Client: Which surface of the target does this nanobody cover? The target is a DUF4240 domain-containing protein from Gammaproteobacteria.

Target: MKDPWNPINEELREWAFDADALWPTQDFDLAVGELYLSEIILELASDDSCPKQRFFVRCAYLIVGDAVRTDYKTESKDDVEVFLEKAEKTGNTFLLKFVEHSKDLIQKPSKFDYDQWCDGGLANAQFKS

Starting nanobody: ELQLVESGGGLVQAGGSLTVSCAASGSILRISYMGWSRQAPGKERELVAEITRRGSTNYADTVKGRFTISRDNAKNTLYLQMNSLKPEDTAMYYCAADTFTFTSGNEYDYWGQGTQVTVSG

Predicted complex (target, then binder):
């Protein structure tokens, strides 16, 4: 991966299917969790054969969490809503839960909590079964 | 914890240029956006510029066209290039960061100790 802070779709796909590949940099989920990468994020997050599927589901949570907590400084509300529509259309179980959780957060932005949203809570709970 | 350390302040003549830098370091804190604020003696601290991870910027009206904010995410470093400096730009310049772990993204949760910029003449 040439520049982990500015990855391209093919680099992400190659990394995602190398089950042994480590994070190319610290905070790689924040590097990838940007809305301009939404298409590849949703492709990989909705692929149940992807060894790193959980990482891309987490990136989707990071995009929405950061947008909502910053009152849409990082991404516009309209763009977030389009992202959620695309995620819902995949029909993937993890992304459908992500959309449900995201709609709840958008209605109550002050409930954002990093541990509850990303590390120990909603994103991770989907992969415990 | 996140630590922010500013550098590059100094004395410069009116009309001159100066770049200040901020190095961010820490083991666990996840930076979302960063910014520069300034405080002149006897005045309230005011926002100068801010920048998101992707490079989207916002400037105070008083510095638009003269100041440029930039960041290097790989090095966790923030810059402010200040051109066409005026005596009114004299202030302590503070680096600030919003982290993803902070519940309110409308405020900075980490601040540096500041670097003095003095514009004479």
């Amino acid at each position: 991966m040439k520049d982990p802070w500015n990855p391209i779709n093919e680099e992400l796909r190659e990394w995602a299917f190398d089950a042994d590949a480590l994070w190319p940099t610290q905070d790689f989920d924040l590097a990838v969790g940007e809305l301009y990468l939404s298409e590849i994020i949703l492709e990989l997050a909705s692929d149940d054969s992807c060894p790193k599927q959980r990482f891309f589901v987490r990136c989707a949570y990071l995009i929405v969490g950061d947008a909502v907590r910053t009152d849409y400084k990082t991404e516009s509300k309209d763009d977030v809503e389009v992202f959620l529509e695309k995620a819902e259309k995949t029909g993937n179980t993890f992304l459908l839960k992500f959309v449900e959780h995201s709609k709840d957060l958008i209605q109550k932005p002050s409930k954002f909590d990093y541990d509850q949203w990303c590390d120990g809570g909603l994103a991770n709970a989907q992969f415990k079964s | 914890e996140l630590q922010l350390v500013e550098s590059g302040g100094g004395l410069v003549q009116a009309g001159g240029s100066l770049t200040v830098s901020c190095a961010a370091s820490g083991s666990i804190l996840r930076i979302s956006y960063m910014g520069w604020s300034r405080q002149a003696p006897g005045k309230e601290r005011e926002l100068v510029a801010e920048i998101t991870r992707r490079g989207s910027t916002n400037y105070a009206d008083t510095v638009k066209g003269r100041f440029t904010i930039s960041r290097d995410n790989a090095k966790n470093t923030l810059y402010l290039q200040m051109n066409s400096l005026k005596p009114e730009d004299t202030a302590m310049y503070y680096c600030a960061a919003d982290t993803f772990t902070f519940t309110s993204g409308n405020e900075y949760d980490y601040w540096g100790q500041g670097t003095q910029v003095t514009v004479s003449g």

Consultant: It covers a patch of helices and loops, with acidic D27, D29, E34 and D66, basic R69 and K73, and nonpolar surface at L30 and Y114. Numbering runs sequentially along each chain, without an antibody scheme. Every structure and outcome here is a computed view of the interface rather than a laboratory measurement.

Client: The first trial is D98->N in CDR3, where the aspartate forms a salt bridge with target R69 but lies near target D66. Which version binds more strongly?

Consultant: The variant is predicted to be far stronger. N98 hydrogen-bonds to R69, probably keeping a useful partner while escaping repulsion from D66. It becomes the template, the best design so far, on which further substitutions are made and judged.

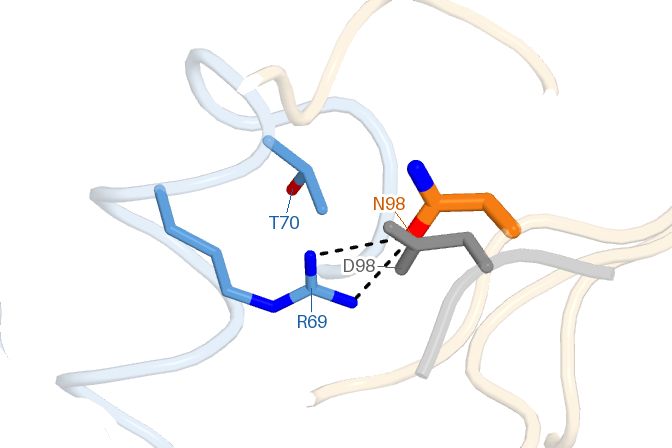
D98->N beside target R69 and T70, with the old side chain gray, the new one orange and target residues blue. Each close-up shows one of several predicted models, with close polar atoms joined by dashes; the discussion ignores those that don't recur across predictions.

Client: CDR3's F102 hydrogen-bonds to target R69 through its backbone. How does F102->D affect the bound state?

Consultant: Its modelled stability is about the same, so the template stays. D102 keeps that bond, which needs no particular side chain.

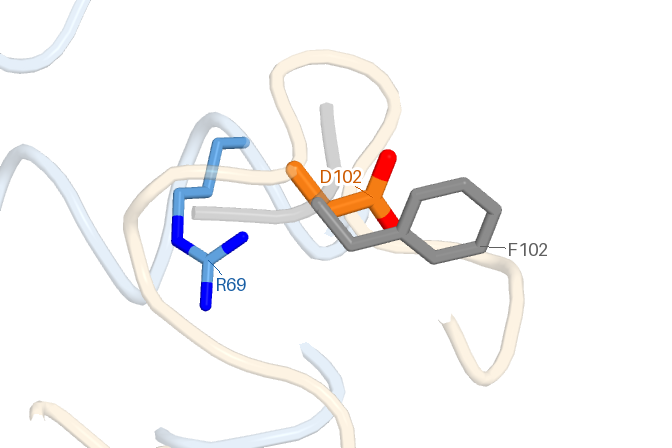
F102->D beside target R69.

Client: CDR2's E50 forms a salt bridge with target K73. How does E50->Q compare in affinity?

Consultant: It is predicted to fall far short of the template. Q50 still hydrogen-bonds to K73 and is similar in size, which suggests that the charge matters.

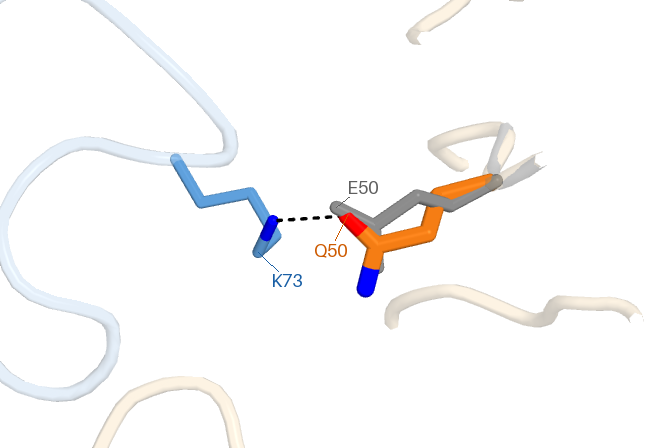
E50->Q beside target K73.

Client: Rank S32->D against the template. This CDR1 serine hydrogen-bonds to target D66.

Consultant: The template is expected to bind far more strongly. The variant has no reliable pose, but a carboxylate facing D66 would plausibly be repelled.

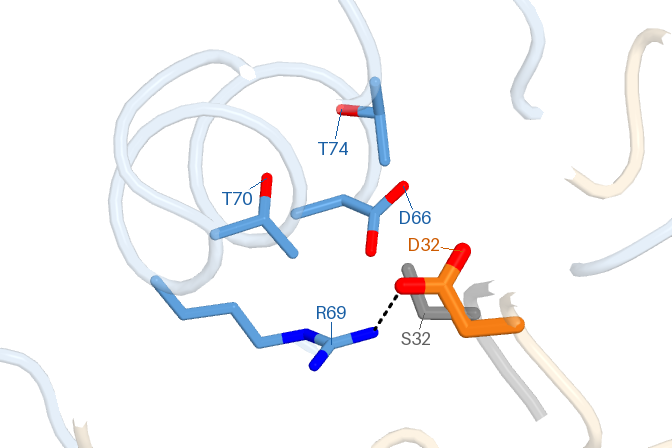
S32->D with target D66, R69, T70 and T74.

Client: What does Y33->K do to the complex? The CDR1 tyrosine rests against target T70 and K73.

Consultant: The modelled complex is greatly destabilised, and its arrangement becomes uncertain. Lysine probably sacrifices the ring's packing while bringing positive charge toward K73.

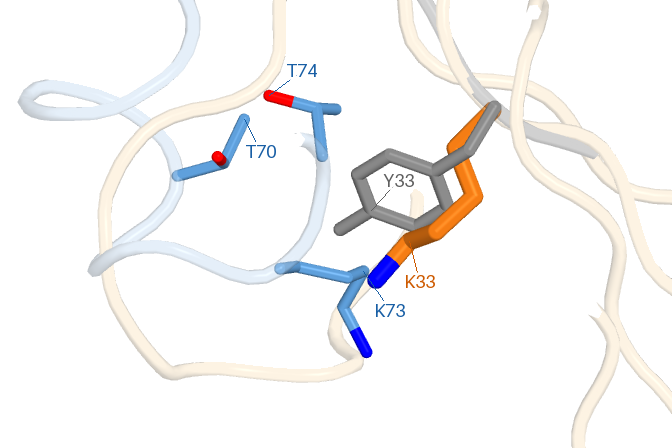
Y33->K laid onto the template's pose, with target T70, K73 and T74.

Client: How does F102->W compare, at the position whose backbone bonds to target R69?

Consultant: Its predicted affinity falls short of the template's. The backbone bond survives, so the contacts don't explain the loss.

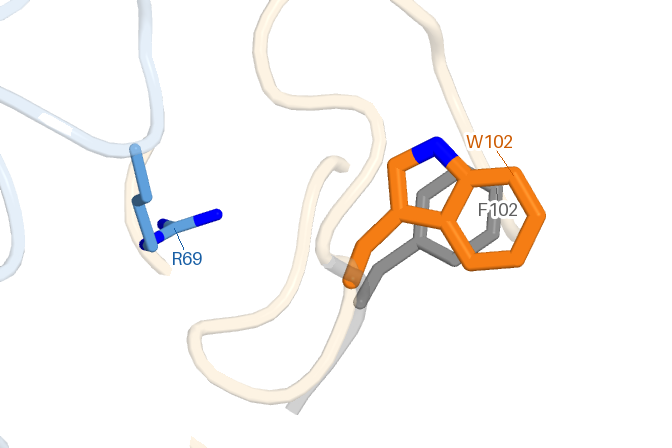
F102->W beside target R69.

Client: Rank F100->I/N106->R, both in CDR3. In the template, F100 lies against target L30, L62, D66, Y114 and C118, while N106 grazes target T70, D71 and K73.

Consultant: The template is predicted to bind more strongly. I100 keeps D66, Y114 and C118 but loses both leucines, and R106 gains packing and a salt bridge with D71. Lost nonpolar contact may outweigh the new charge pair, though neither substitution is isolated.

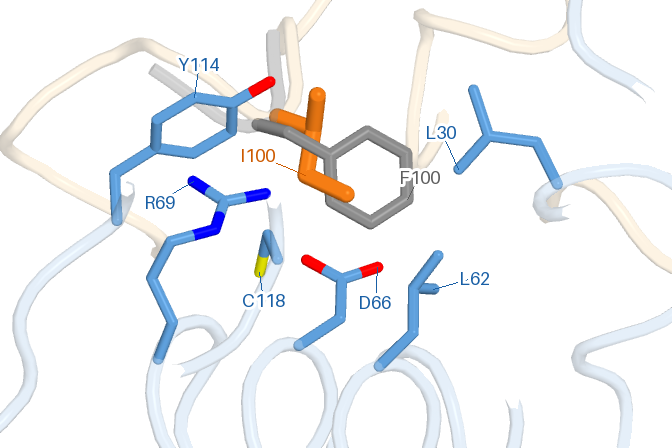
F100->I with target L30, L62, D66, R69, Y114 and C118.

Client: What is the impact of R53->F/N98->T? CDR2's R53 hydrogen-bonds to the target backbone at L30 and G33 and forms a salt bridge with target E34. N98 bonds to target R69.

Consultant: The computed bound state is much less stable, with no dependable pose. Phenylalanine cannot supply arginine's polar bonds, and threonine may not reach R69; either or both could be responsible.

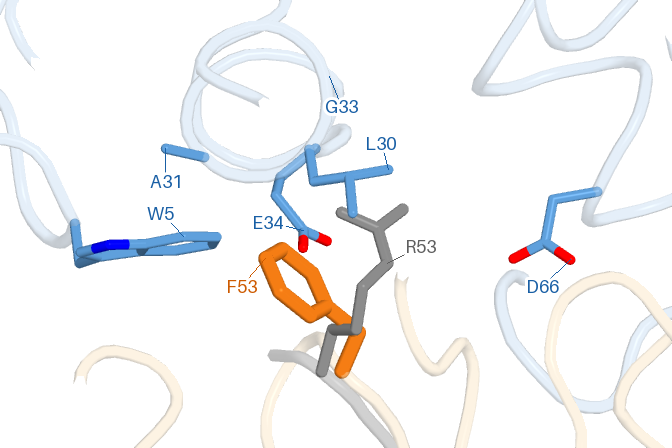
R53->F laid onto the template's pose, with target W5, L30, A31, G33, E34 and D66.

Client: How does Y33->R compare, replacing the ring against target T70 and K73?

Consultant: It falls far below the template in predicted affinity and cannot be placed with confidence. As with lysine, lost packing and repulsion from K73 are plausible causes.

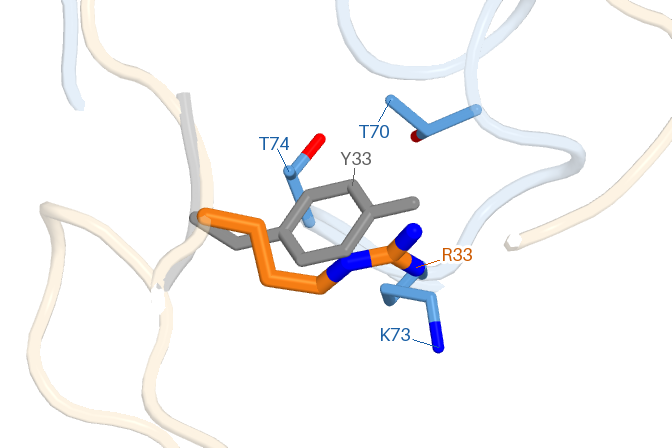
Y33->R laid onto the template's pose, with target T70, K73 and T74.

Client: Which is stronger, the template or F100->L? The phenylalanine touches target L30, L62, D66, Y114 and C118.

Consultant: The variant appears stronger in the prediction and becomes the template. L100 nestles against L30, D66 and Y114. Although contact with L62 and C118 goes, the smaller hydrophobic side chain may fit more comfortably.

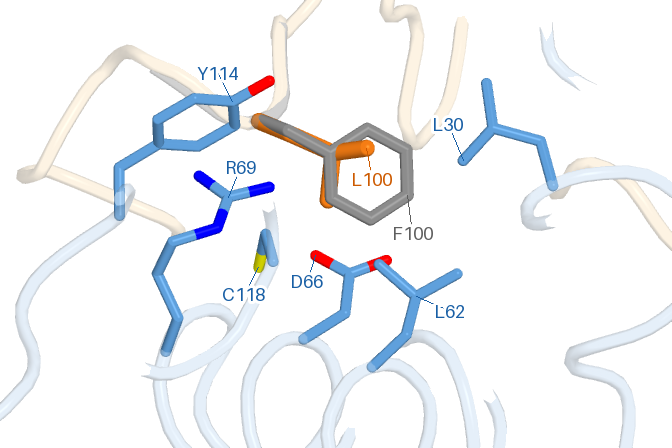
F100->L with target L30, L62, D66, R69, Y114 and C118.

Client: How does N98->Y affect the bound state, given asparagine's hydrogen bond to target R69?

Consultant: It is predicted to be severely destabilised. No trustworthy pose emerges; the ring may be too bulky for this polar site.

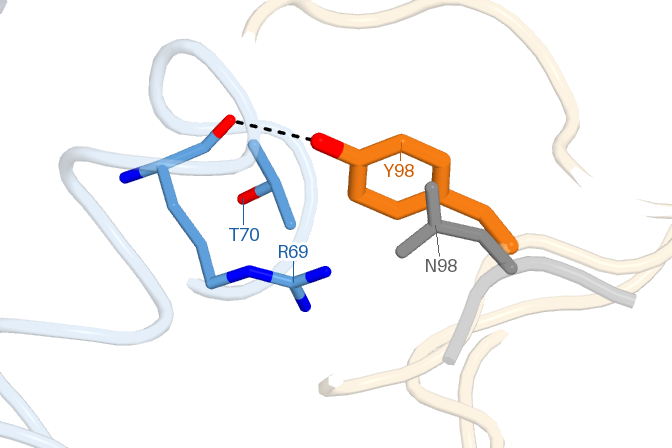
N98->Y beside target R69 and T70.

Client: How does R54->H/F102->S compare? In the template, CDR2's R54 packs and forms a salt bridge with target E75, and F102 has its backbone bond to target R69.

Consultant: It outperforms the template in predicted affinity, and both substitutions carry forward. H54 hydrogen-bonds to target E34 and E75 and packs against both and T74, while S102 only brushes R69. Binder L29 and T52 gain contact with target Q26 and K73 respectively. Binder R30 loses a bond to target C118's backbone, and binder R53 its bridge to E34. Histidine's fit among the acidic loops may help, but this trial cannot separate the two changes.

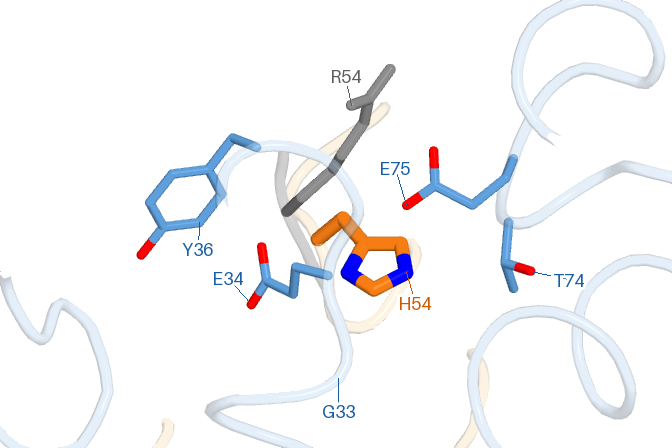
R54->H with target G33, E34, Y36, T74 and E75.

Client: Rank L100->Y against this template, where leucine contacts target L30, D66 and Y114.

Consultant: The template is expected to bind more strongly. Y100 keeps those partners and adds packing on target L62 and a hydrogen bond to its backbone. Binder R53 regains its bridge to target E34, while binder L29 leaves target Q26. The added contacts don't explain the decline; accommodating a larger ring may carry a cost.

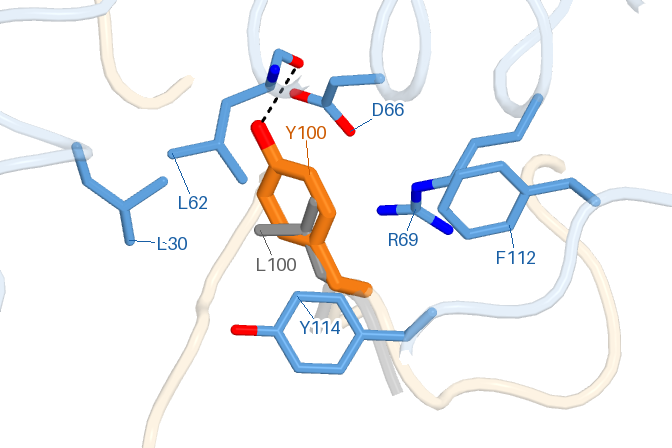
L100->Y with target L30, L62, D66, R69, F112 and Y114.

Client: What about the bound state with E50->D/L100->Y? E50 pairs with target K73, and L100 meets target L30, D66 and Y114.

Consultant: It is destabilised in the prediction. D50 retains the salt bridge, and Y100 again reaches target L62. Tyrosine alone already does worse, so the shorter acid cannot clearly be blamed.

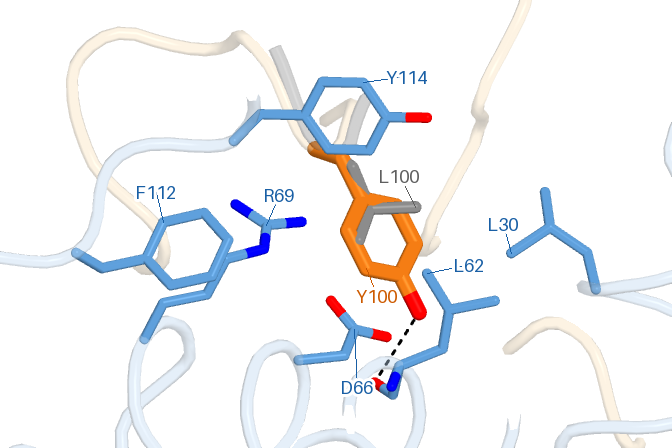
L100->Y in the paired variant, with target L30, L62, D66, R69, F112 and Y114.

Client: How does S32->I compare, replacing the hydroxyl that bonds to target D66?

Consultant: Its computed affinity falls far short, and its pose is unresolved. Isoleucine's side chain cannot hydrogen-bond and may crowd the site. Together with the aspartate result, this suggests a need for a small hydrogen-bond donor.

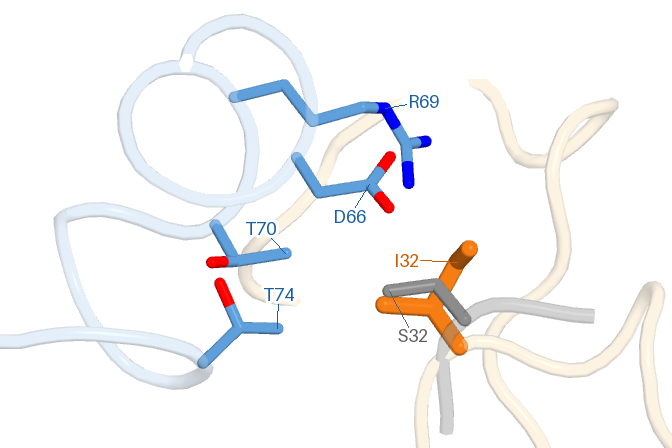
S32->I with target D66, R69, T70 and T74.

Client: Rank Y33->D, which puts an acid where the ring meets target T70 and K73.

Consultant: The template is predicted to be far stronger, and the variant has no convincing pose. Since either charge fares badly here, losing the ring's packing is the likelier common cause.

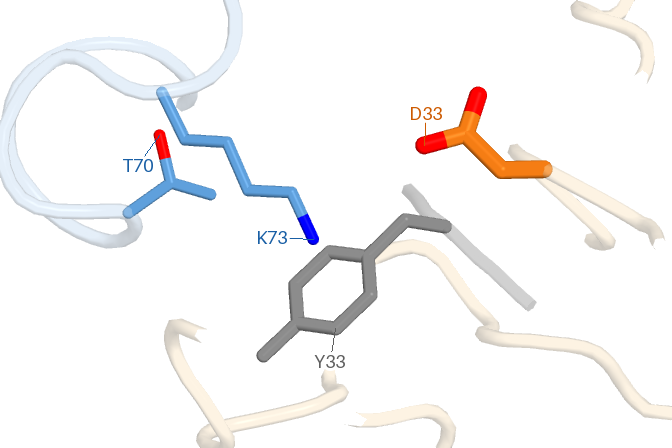
Y33->D beside target T70 and K73.

Client: S102 makes only glancing contact with target R69. How does S102->D affect the complex?

Consultant: The modelled complex is less stable. D102 restores the backbone bond to R69, and binder L100 gains target L62 and C118, but binder L29 and T52 lose their packing. A shift across the interface may be responsible, which could also explain why aspartate is neutral against the earlier template.

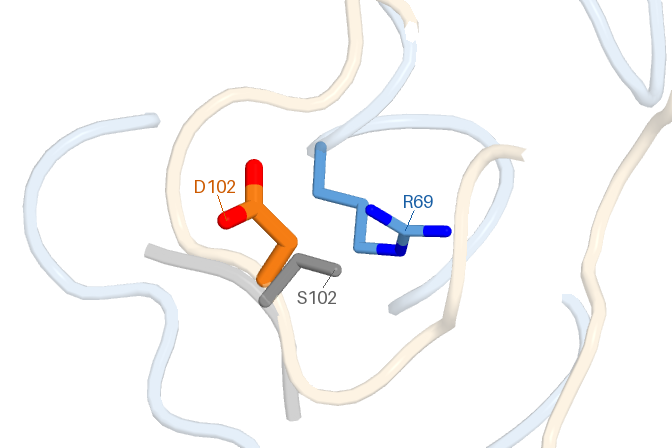
S102->D beside target R69.

Client: Which design is best overall?

Consultant: The one carrying R54->H/D98->N/F100->L/F102->S. It is predicted to bind far better than the start, with a confidently modelled interface.

Final nanobody: ELQLVESGGGLVQAGGSLTVSCAASGSILRISYMGWSRQAPGKERELVAEITRHGSTNYADTVKGRFTISRDNAKNTLYLQMNSLKPEDTAMYYCAANTLTSTSGNEYDYWGQGTQVTVSG

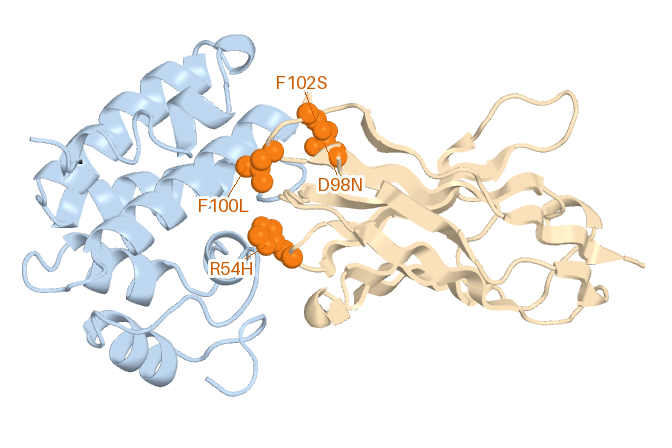
The final complex, with the target pale blue, the binder pale orange and side chains that differ from the start as orange spheres.

Client: What does this target want from a binder?

Consultant: The predictions favor small, polar S32 facing target D66, aromatic Y33 against target T70 and K73, and an acid at binder position 50 paired with K73. In CDR3, they favor compact, neutral N98 beside target R69 and medium-sized, hydrophobic L100 against target L30 and Y114. Binder H54 and S102 are supported as a pair.

Binder R30 bridges to target D27 and D29, and binder R53 engages target D66 and the L30 and G33 backbone, though neither arginine is tested alone.

The predictions argue against acids near target D66, charged replacements for binder Y33, neutralising binder E50, and extra bulk at binder positions 32, 98 and 100.